Interviewer: The target is a nuclear transport factor 2 family protein from Sphingomonadales.

Target sequence: MSEATEVLADLYGAFAAGDGERLGALLGNTHWVEASGGPYGGTYRGFGEVAANVFGPIGNDVGDFSAKPDSIAPVGDDAALALGFYRGTTANGPIEIRFAHLAHVADGAIVRFEQFTDTHQWQQATAS

Starting binder: MDRDRERERDERADRNIEFLIELLRGIAADPDEEDSKATIRQLLKNMSPRQRRRIREYFSVNYDDDDSDFWREVVEAAEALDRRRRRR

The predicted pose of the binder on its target:
Amino acid sequence: MSEATEVLADLYGAFAAGDGERLGALLGNTHWVEASGGPYGGTYRGFGEVAANVFGPIGNDVGDFSAKPDSIAPVGDDAALALGFYRGTTANGPIEIRFAHLAHVADGAIVRFEQFTDTHQWQQATAS
Amino acid sequence: MDRDRERERDERADRNIEFLIELLRGIAADPDEEDSKATIRQLLKNMSPRQRRRIREYFSVNYDDDDSDFWREVVEAAEALDRRRRRR
């Protein structure tokens, strides 16, 4: 398993464990792209911005939230691609939304992260 | 008219409080963060008044592993935000 795949897998493990300190270490210098057209769309730099604009709002909108990859594969020398599902329960019912995450890794940390997902399902799930 | 939606939102918010607490811990623990206080305030601002009250209650009981003034600042920021919301 490449370093990039191990680091990206560590991200999912840290998120599932609710390990904020480990998330901070992995994302401290990240350039995080949340899919435009979704409710949290934007580009965020560093763990603080990601937490405030992505992780926090998702926690408010989705109960029992999880993001679980079913596969993680290397992409070139420095990146990894994860495919998986977001799951949880919103005010508009349960969700099961497909994602792809492309992460670029340097020095054991995620320096760039891109989300690709079904923004229509996300908008439906989070609609008031 | 929308009291059922408000109740459901409050219930979801209550279920996720432990995760929000861990995000706050992660922001505080990041040694490379340039302005952790501003980031914490932004996260708190995105919470509901009920969530901020739960944060204050949590840290009044569960701060055994933290010797810093950080949690006092979290509580004070949360209180300030709730005062502004109430006044409009």
């Amino acid at each position: 398993m490449s370093e990039a795949t191990e680091v990206l897998a560590d991200l999912y493990g840290a998120f599932a464990a609710g390990d904020g300190e480990r998330l901070g270490a992995l994302l401290g210098n990240t350039h995080w792209v949340e899919a435009s057209g979704g409710p949290y769309g934007g580009t965020y730099r560093g763990f603080g911005e990601v937490a405030a604009n992505v992780f926090g709002p998702i926690g408010n909108d989705v109960g029992d939230f999880s993001a679980k990859p079913d596969s993680i594969a290397p992409v070139g020398d420095d990146a990894a691609l994860a495919l998986g599902f977001y799951r949880g329960t919103t005010a508009n019912g349960p969700i099961e939304i497909r994602f792809a995450h492309l992460a670029h890794v340097a020095d054991g940390a995620i320096v760039r992260f891109e989300q690709f997902t079904d923004t229509h399902q996300w908008q439906q799930a989070t609609a008031s | 008219m929308d009291r059922d939606r408000e109740r459901e939102r409050d219930e979801r918010a209550d279920r996720n409080i432990e995760f929000l607490i861990e995000l706050l811990r992660g922001i505080a623990a990041d040694p490379d963060e340039e302005d952790s206080k501003a980031t914490i305030r932004q996260l708190l601002k995105n919470m509901s008044p009920r969530q901020r009250r739960r944060i204050r209650e949590y840290f009044s009981v569960n701060y055994d592993d933290d010797d810093s003034d950080f949690w006092r600042e979290v509580v004070e920021a949360a209180e300030a935000l709730d005062r502004r919301r109430r006044r409009r």

Designer: Every structure and outcome here is computed from predicted models, and none is measured.

Interviewer: What does p.Glu22Thr + p.Leu23Phe do in the binder's first helix?

Designer: Glu22 grazes the target's Gly18 and Gly20, while Leu23 rests against its Phe47, Ala51 and Phe55. Predicted affinity falls, so the starting design remains our template. The mutant has no reliable placement. A ring may crowd that hydrophobic patch, but either substitution could be responsible.

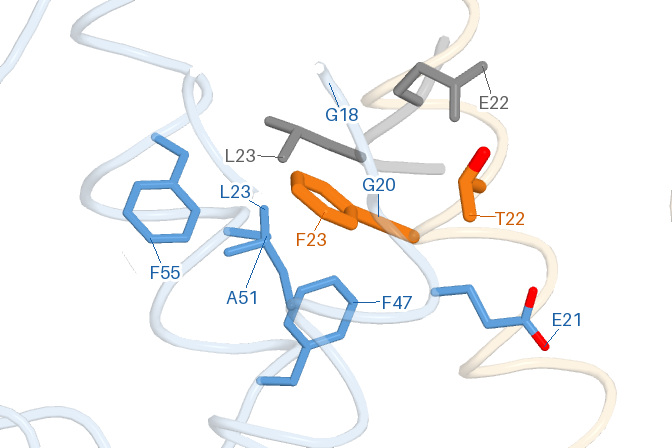
The p.Glu22Thr + p.Leu23Phe sites, with old side chains gray, new ones orange and target residues, including Gly20, Phe47 and Phe55, blue. In every panel, a dashed line is a polar contact in that particular model; some don't hold up in repeat predictions, and the text doesn't count them.

Interviewer: And p.Leu23Tyr alone, facing that same patch?

Designer: It is predicted to bind far worse, with an uncertain pose. Tyrosine probably brings too much bulk, and a hydroxyl that is costly to bury.

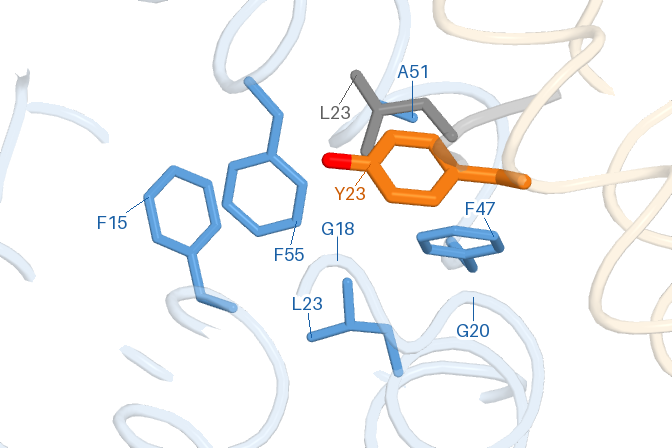
The p.Leu23Tyr site with target Phe47, Ala51 and Phe55.

Interviewer: What about p.Phe19Met, one helical turn earlier?

Designer: Phe19 lies against the target's Phe15 and Phe55. This mutant is a poorer predicted binder and cannot be placed dependably. Those target rings seem to favor a broad aromatic partner.

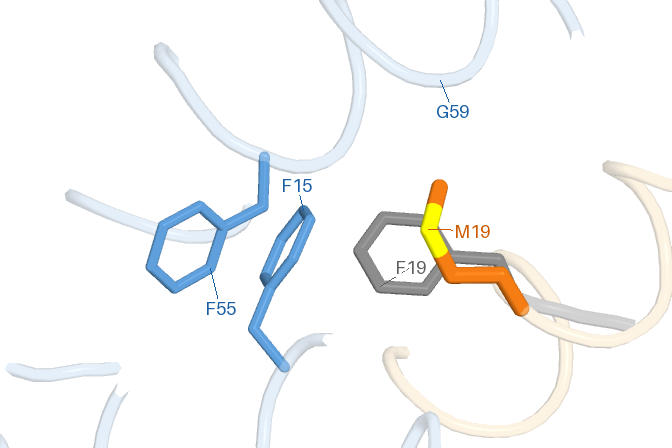
The p.Phe19Met site with target Phe15 and Phe55.

Interviewer: How does p.Ala29Asp fare?

Designer: Ala29, in the first helix, has no consistent target contact. Predicted binding is weaker, and the pose is unresolved. Contacts don't explain this, though aspartate generally suits helices less well than alanine.

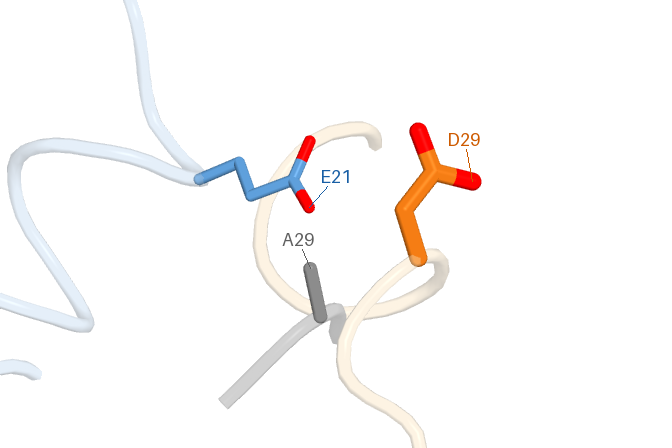
The p.Ala29Asp site with target Glu21.

Interviewer: In the second helix, what comes of p.Thr39Tyr?

Designer: Thr39 sits against the target's Gly48. Predicted affinity rises, and this mutant becomes the template. Tyr39 covers both Gly48 and Glu49, so longer reach may help. Elsewhere, binder Glu22 gains a hydrogen bond to the target's Gly20 backbone, while binder Leu43 loosens from target Ala52.

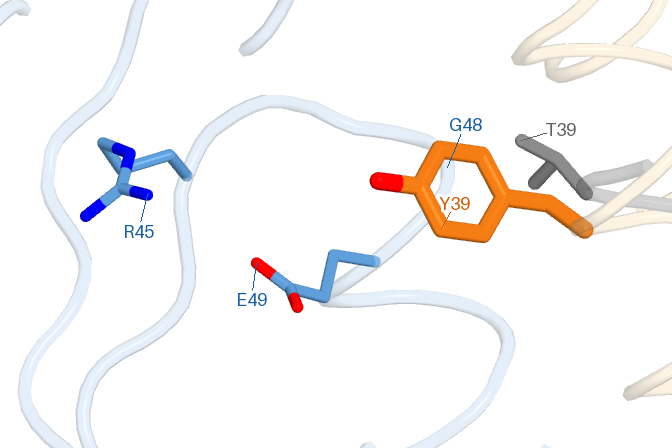
The p.Thr39Tyr site with target Gly48 and Glu49.

Interviewer: And p.Leu43Arg, along the same helix?

Designer: Leu43 only brushes the target's Ala51, Ala52 and Gly56. The result is a large predicted loss, without a trustworthy pose. These small nonpolar residues presumably offer nothing to offset a buried charge.

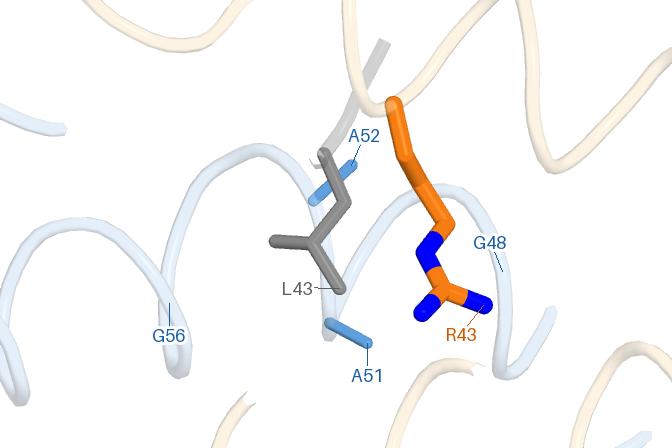
The p.Leu43Arg site with target Ala51, Ala52 and Gly56.

Interviewer: What does p.Phe19Leu do?

Designer: It replaces the ring that meets the target's Phe15 and Phe55, and is predicted to bind worse. Leu19 keeps Phe15 but loses Phe55, and binder Glu22 loses its backbone hydrogen bond. As with methionine, hydrophobicity alone appears insufficient.

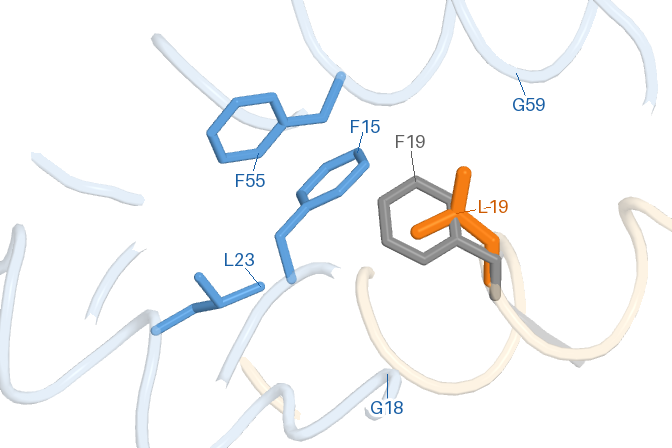
The p.Phe19Leu site with target Phe15 and Phe55.

Interviewer: What happens with p.Asn16Leu?

Designer: Asn16, in the first helix, nestles against the target's Gly59 and hydrogen bonds to the backbone there and at Val62. Predicted affinity falls sharply, and no clear pose emerges. Leucine is similar in size but cannot make those bonds, which likely leaves the target's backbone unsatisfied.

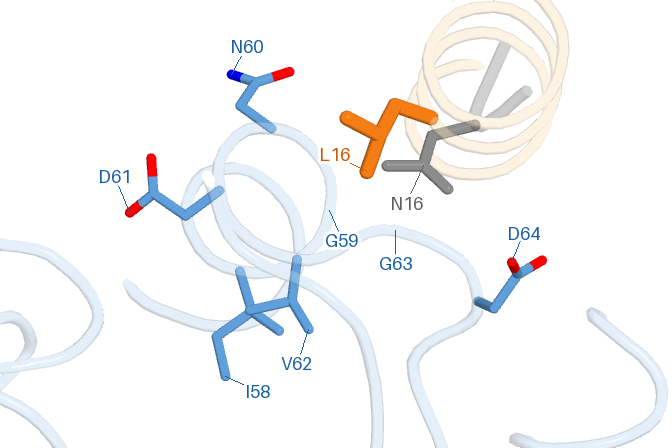
The p.Asn16Leu mutant laid onto the template's pose, with target Gly59 and Val62.

Interviewer: How about p.Arg15His + p.Gln51Phe?

Designer: Arg15, in the first helix, forms a salt bridge with the target's Asp64. Gln51, in the third, hydrogen bonds to its Asn60. Predicted binding is much weaker, and the placement is doubtful. Shorter, mostly neutral histidine may forfeit the bridge, or phenylalanine may fit badly. This mutant cannot separate the two.

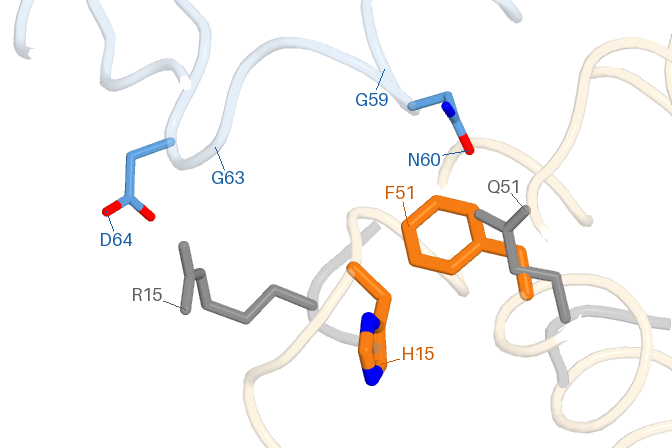
The p.Arg15His + p.Gln51Phe sites with target Asn60 and Asp64.

Interviewer: And p.Ile27Pro?

Designer: Ile27 leans on the target's Phe47, Gly48 and Ala51. This is a far poorer predicted binder, with no settled pose. Proline lacks a backbone amide hydrogen, so it probably distorts the first helix while also giving up hydrophobic contact.

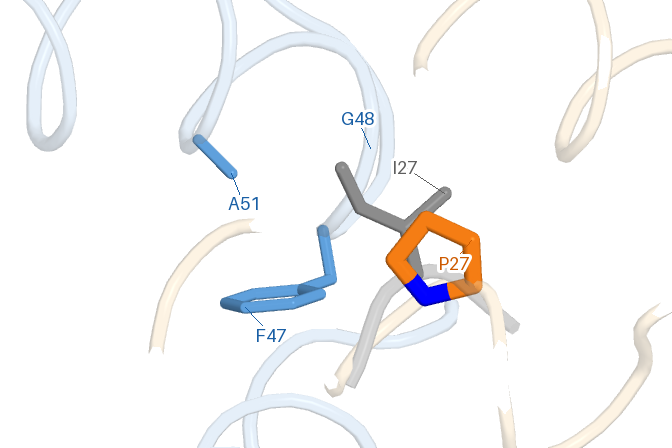
The p.Ile27Pro mutant laid onto the template's pose, with target Phe47, Gly48 and Ala51.

Interviewer: What does p.Tyr39Glu change?

Designer: Tyr39 spans the target's Gly48 and Glu49. Predicted affinity is about the same, and the template keeps tyrosine. Glu39 still meets Gly48, though it sits near Glu49's like charge, and binder Arg12 leaves target Ala91. A ring seems optional here, and length may matter more.

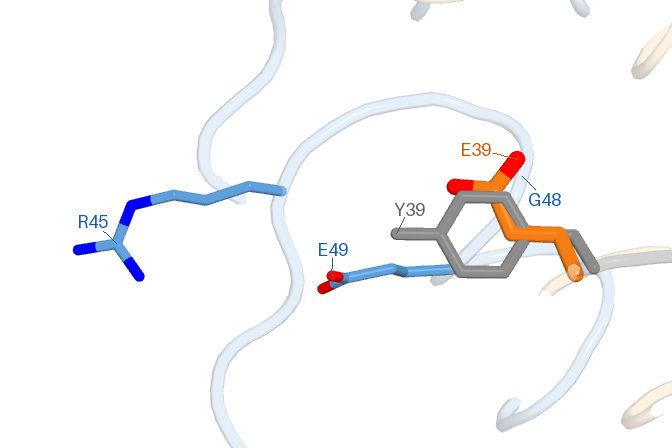
The p.Tyr39Glu site with target Gly48 and Glu49.

Interviewer: What about p.Glu22Gly?

Designer: In the template, Glu22 touches the target's Gly18 and hydrogen bonds to its Gly20 backbone. The mutant is predicted to bind better and becomes the template. Gly22 only skims those glycines, but binder Leu43 regains target Ala52. Removing the side chain may let the binder settle closer, or relieve repulsion from the target's acidic Asp19 and Glu21.

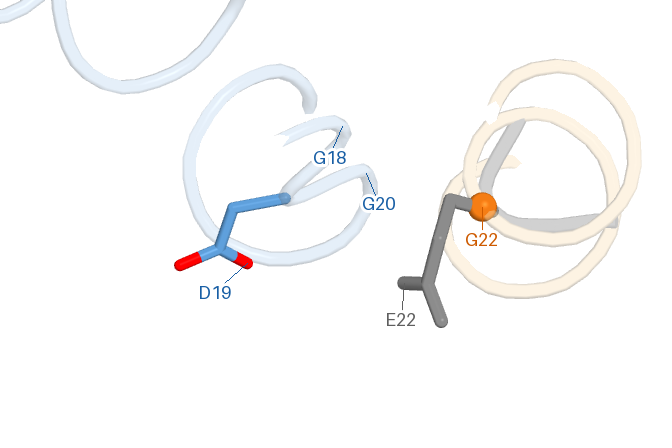
The p.Glu22Gly site with target Gly18, Asp19 and Gly20.

Interviewer: How does p.Gln51Glu do?

Designer: Gln51 supplies a hydrogen bond to the target's Asn60. Predicted binding is essentially unchanged, so glutamine stays. Glu51 hardly reaches Asn60, and binder Leu20 slips off target Gly56. That hydrogen bond apparently contributes little.

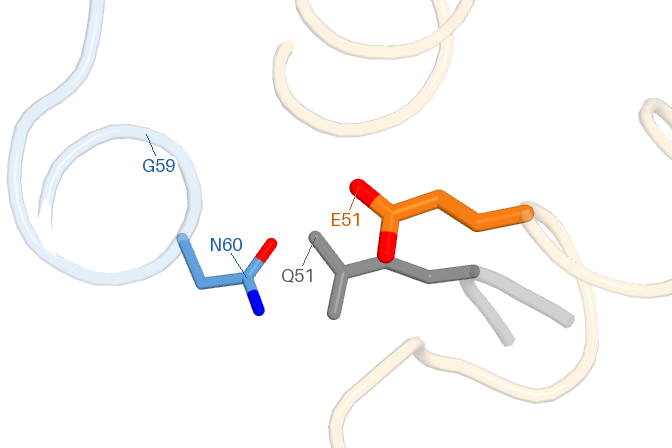
The p.Gln51Glu site with target Gly59 and Asn60.

Interviewer: And p.Arg12Gln, in the first helix?

Designer: Arg12 lies along the target's Gly63 and Asp64. Predicted affinity holds about level, and the template keeps arginine. Gln12 retains only Gly63, suggesting that a positive charge is dispensable here.

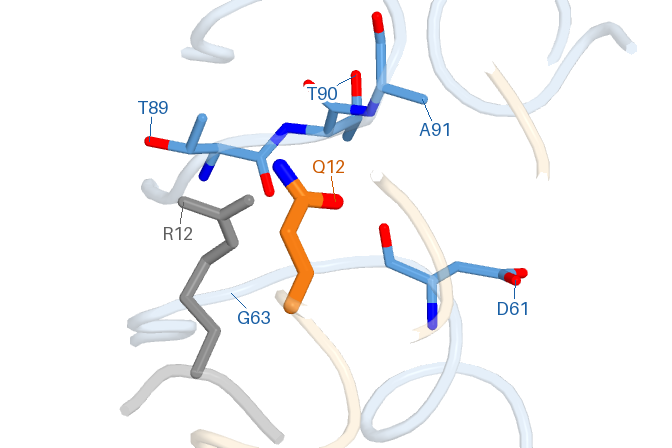
The p.Arg12Gln site, with the old binder laid onto the new pose beside target Gly63 and Thr89.

Interviewer: What comes of p.Gln51Met?

Designer: It replaces the glutamine bonded to the target's Asn60. There is a predicted gain, and we carry it into the template. Met51 has no persistent target contact. However, binder Arg12 gains a hydrogen bond to the target's Asp61 backbone and meets its Thr89, and binder Ala13 meets its Asn60, while binder Leu43 loses target Ala52. The benefit is probably indirect, perhaps a shift in how the binder sits.

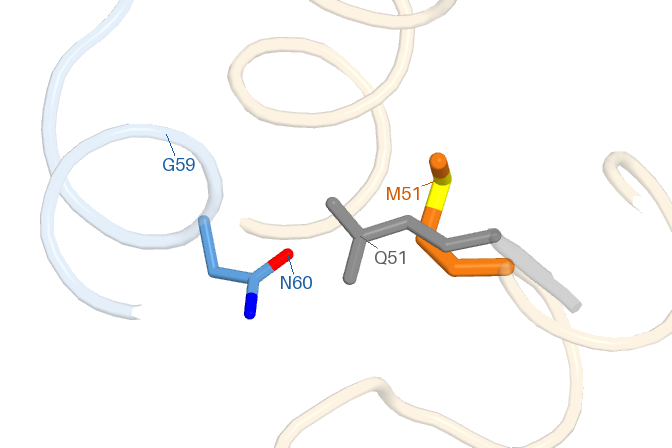
The p.Gln51Met site with target Gly59 and Asn60.

Interviewer: And p.Ala29Glu + p.Met47Ile?

Designer: Ala29 now grazes the target's Glu21, and Met47, in the loop after the second helix, grazes its Asn60. Predicted binding is stronger, making this the template. Ile47 fits against Asn60, and Glu29 against Glu21 despite their like charges. Binder Phe19 adds target Gly18 and Gly59, and binder Leu43 adds target Ala51, while binder Arg12 loses its Asp61 bond and its contacts with target Thr90 and Ala91. Closer packing may explain the gain, but neither substitution can take the credit alone.

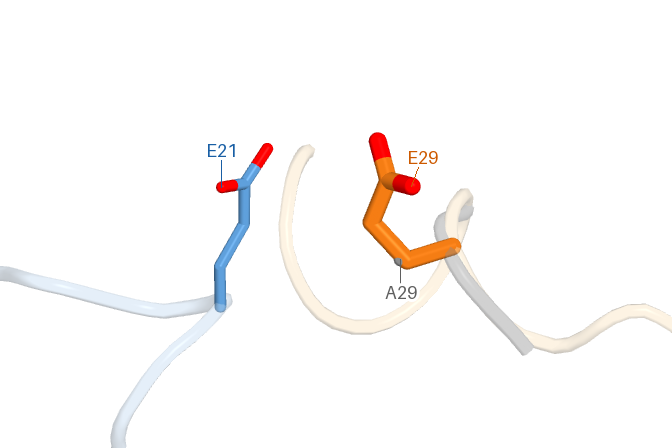
The p.Ala29Glu site with target Glu21.

Interviewer: Which design comes out best overall?

Designer: That one, carrying p.Glu22Gly + p.Ala29Glu + p.Thr39Tyr + p.Met47Ile + p.Gln51Met. It is predicted to bind far better than the starting design, with a confidently modelled interface.

Final binder: MDRDRERERDERADRNIEFLIGLLRGIAEDPDEEDSKAYIRQLLKNISPRMRRRIREYFSVNYDDDDSDFWREVVEAAEALDRRRRRR

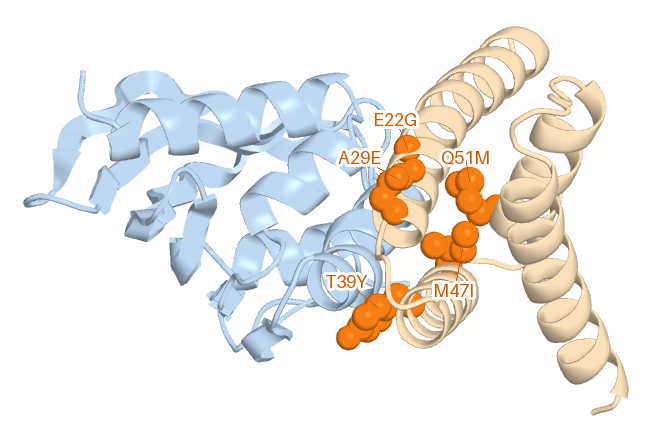
The whole final complex, with the target pale blue, the binder pale orange and side chains that differ from the start as orange spheres.

Interviewer: So what does this target want from a binder?

Designer: The predictions favor a well-fitted hydrophobic face on the first helix. Binder Phe19 supplies a ring against the target's Phe15 and Phe55, while Leu23 and Ile27 supply aliphatic side chains around the target's Phe47. From the second helix, nonpolar Leu43 covers the target's Ala51, Ala52 and Gly56.

Beside that core, they favor binder Asn16, whose amide bonds to the target's backbone. Binder Arg15 keeps its salt bridge to target Asp64, though its value is not isolated. In the final model, binder Gln42 and Asn46 also hydrogen bond to target Asn53, and binder Ser48 to target Asn60.

Around the edges of the binder, the predictions favor glycine at 22, something longer than threonine at 39, methionine at 51, and Glu29 together with Ile47. Position 12 tolerates glutamine. They disfavor methionine or leucine at 19, tyrosine at 23, leucine at 16, proline at 27, aspartate at 29 and arginine at 43.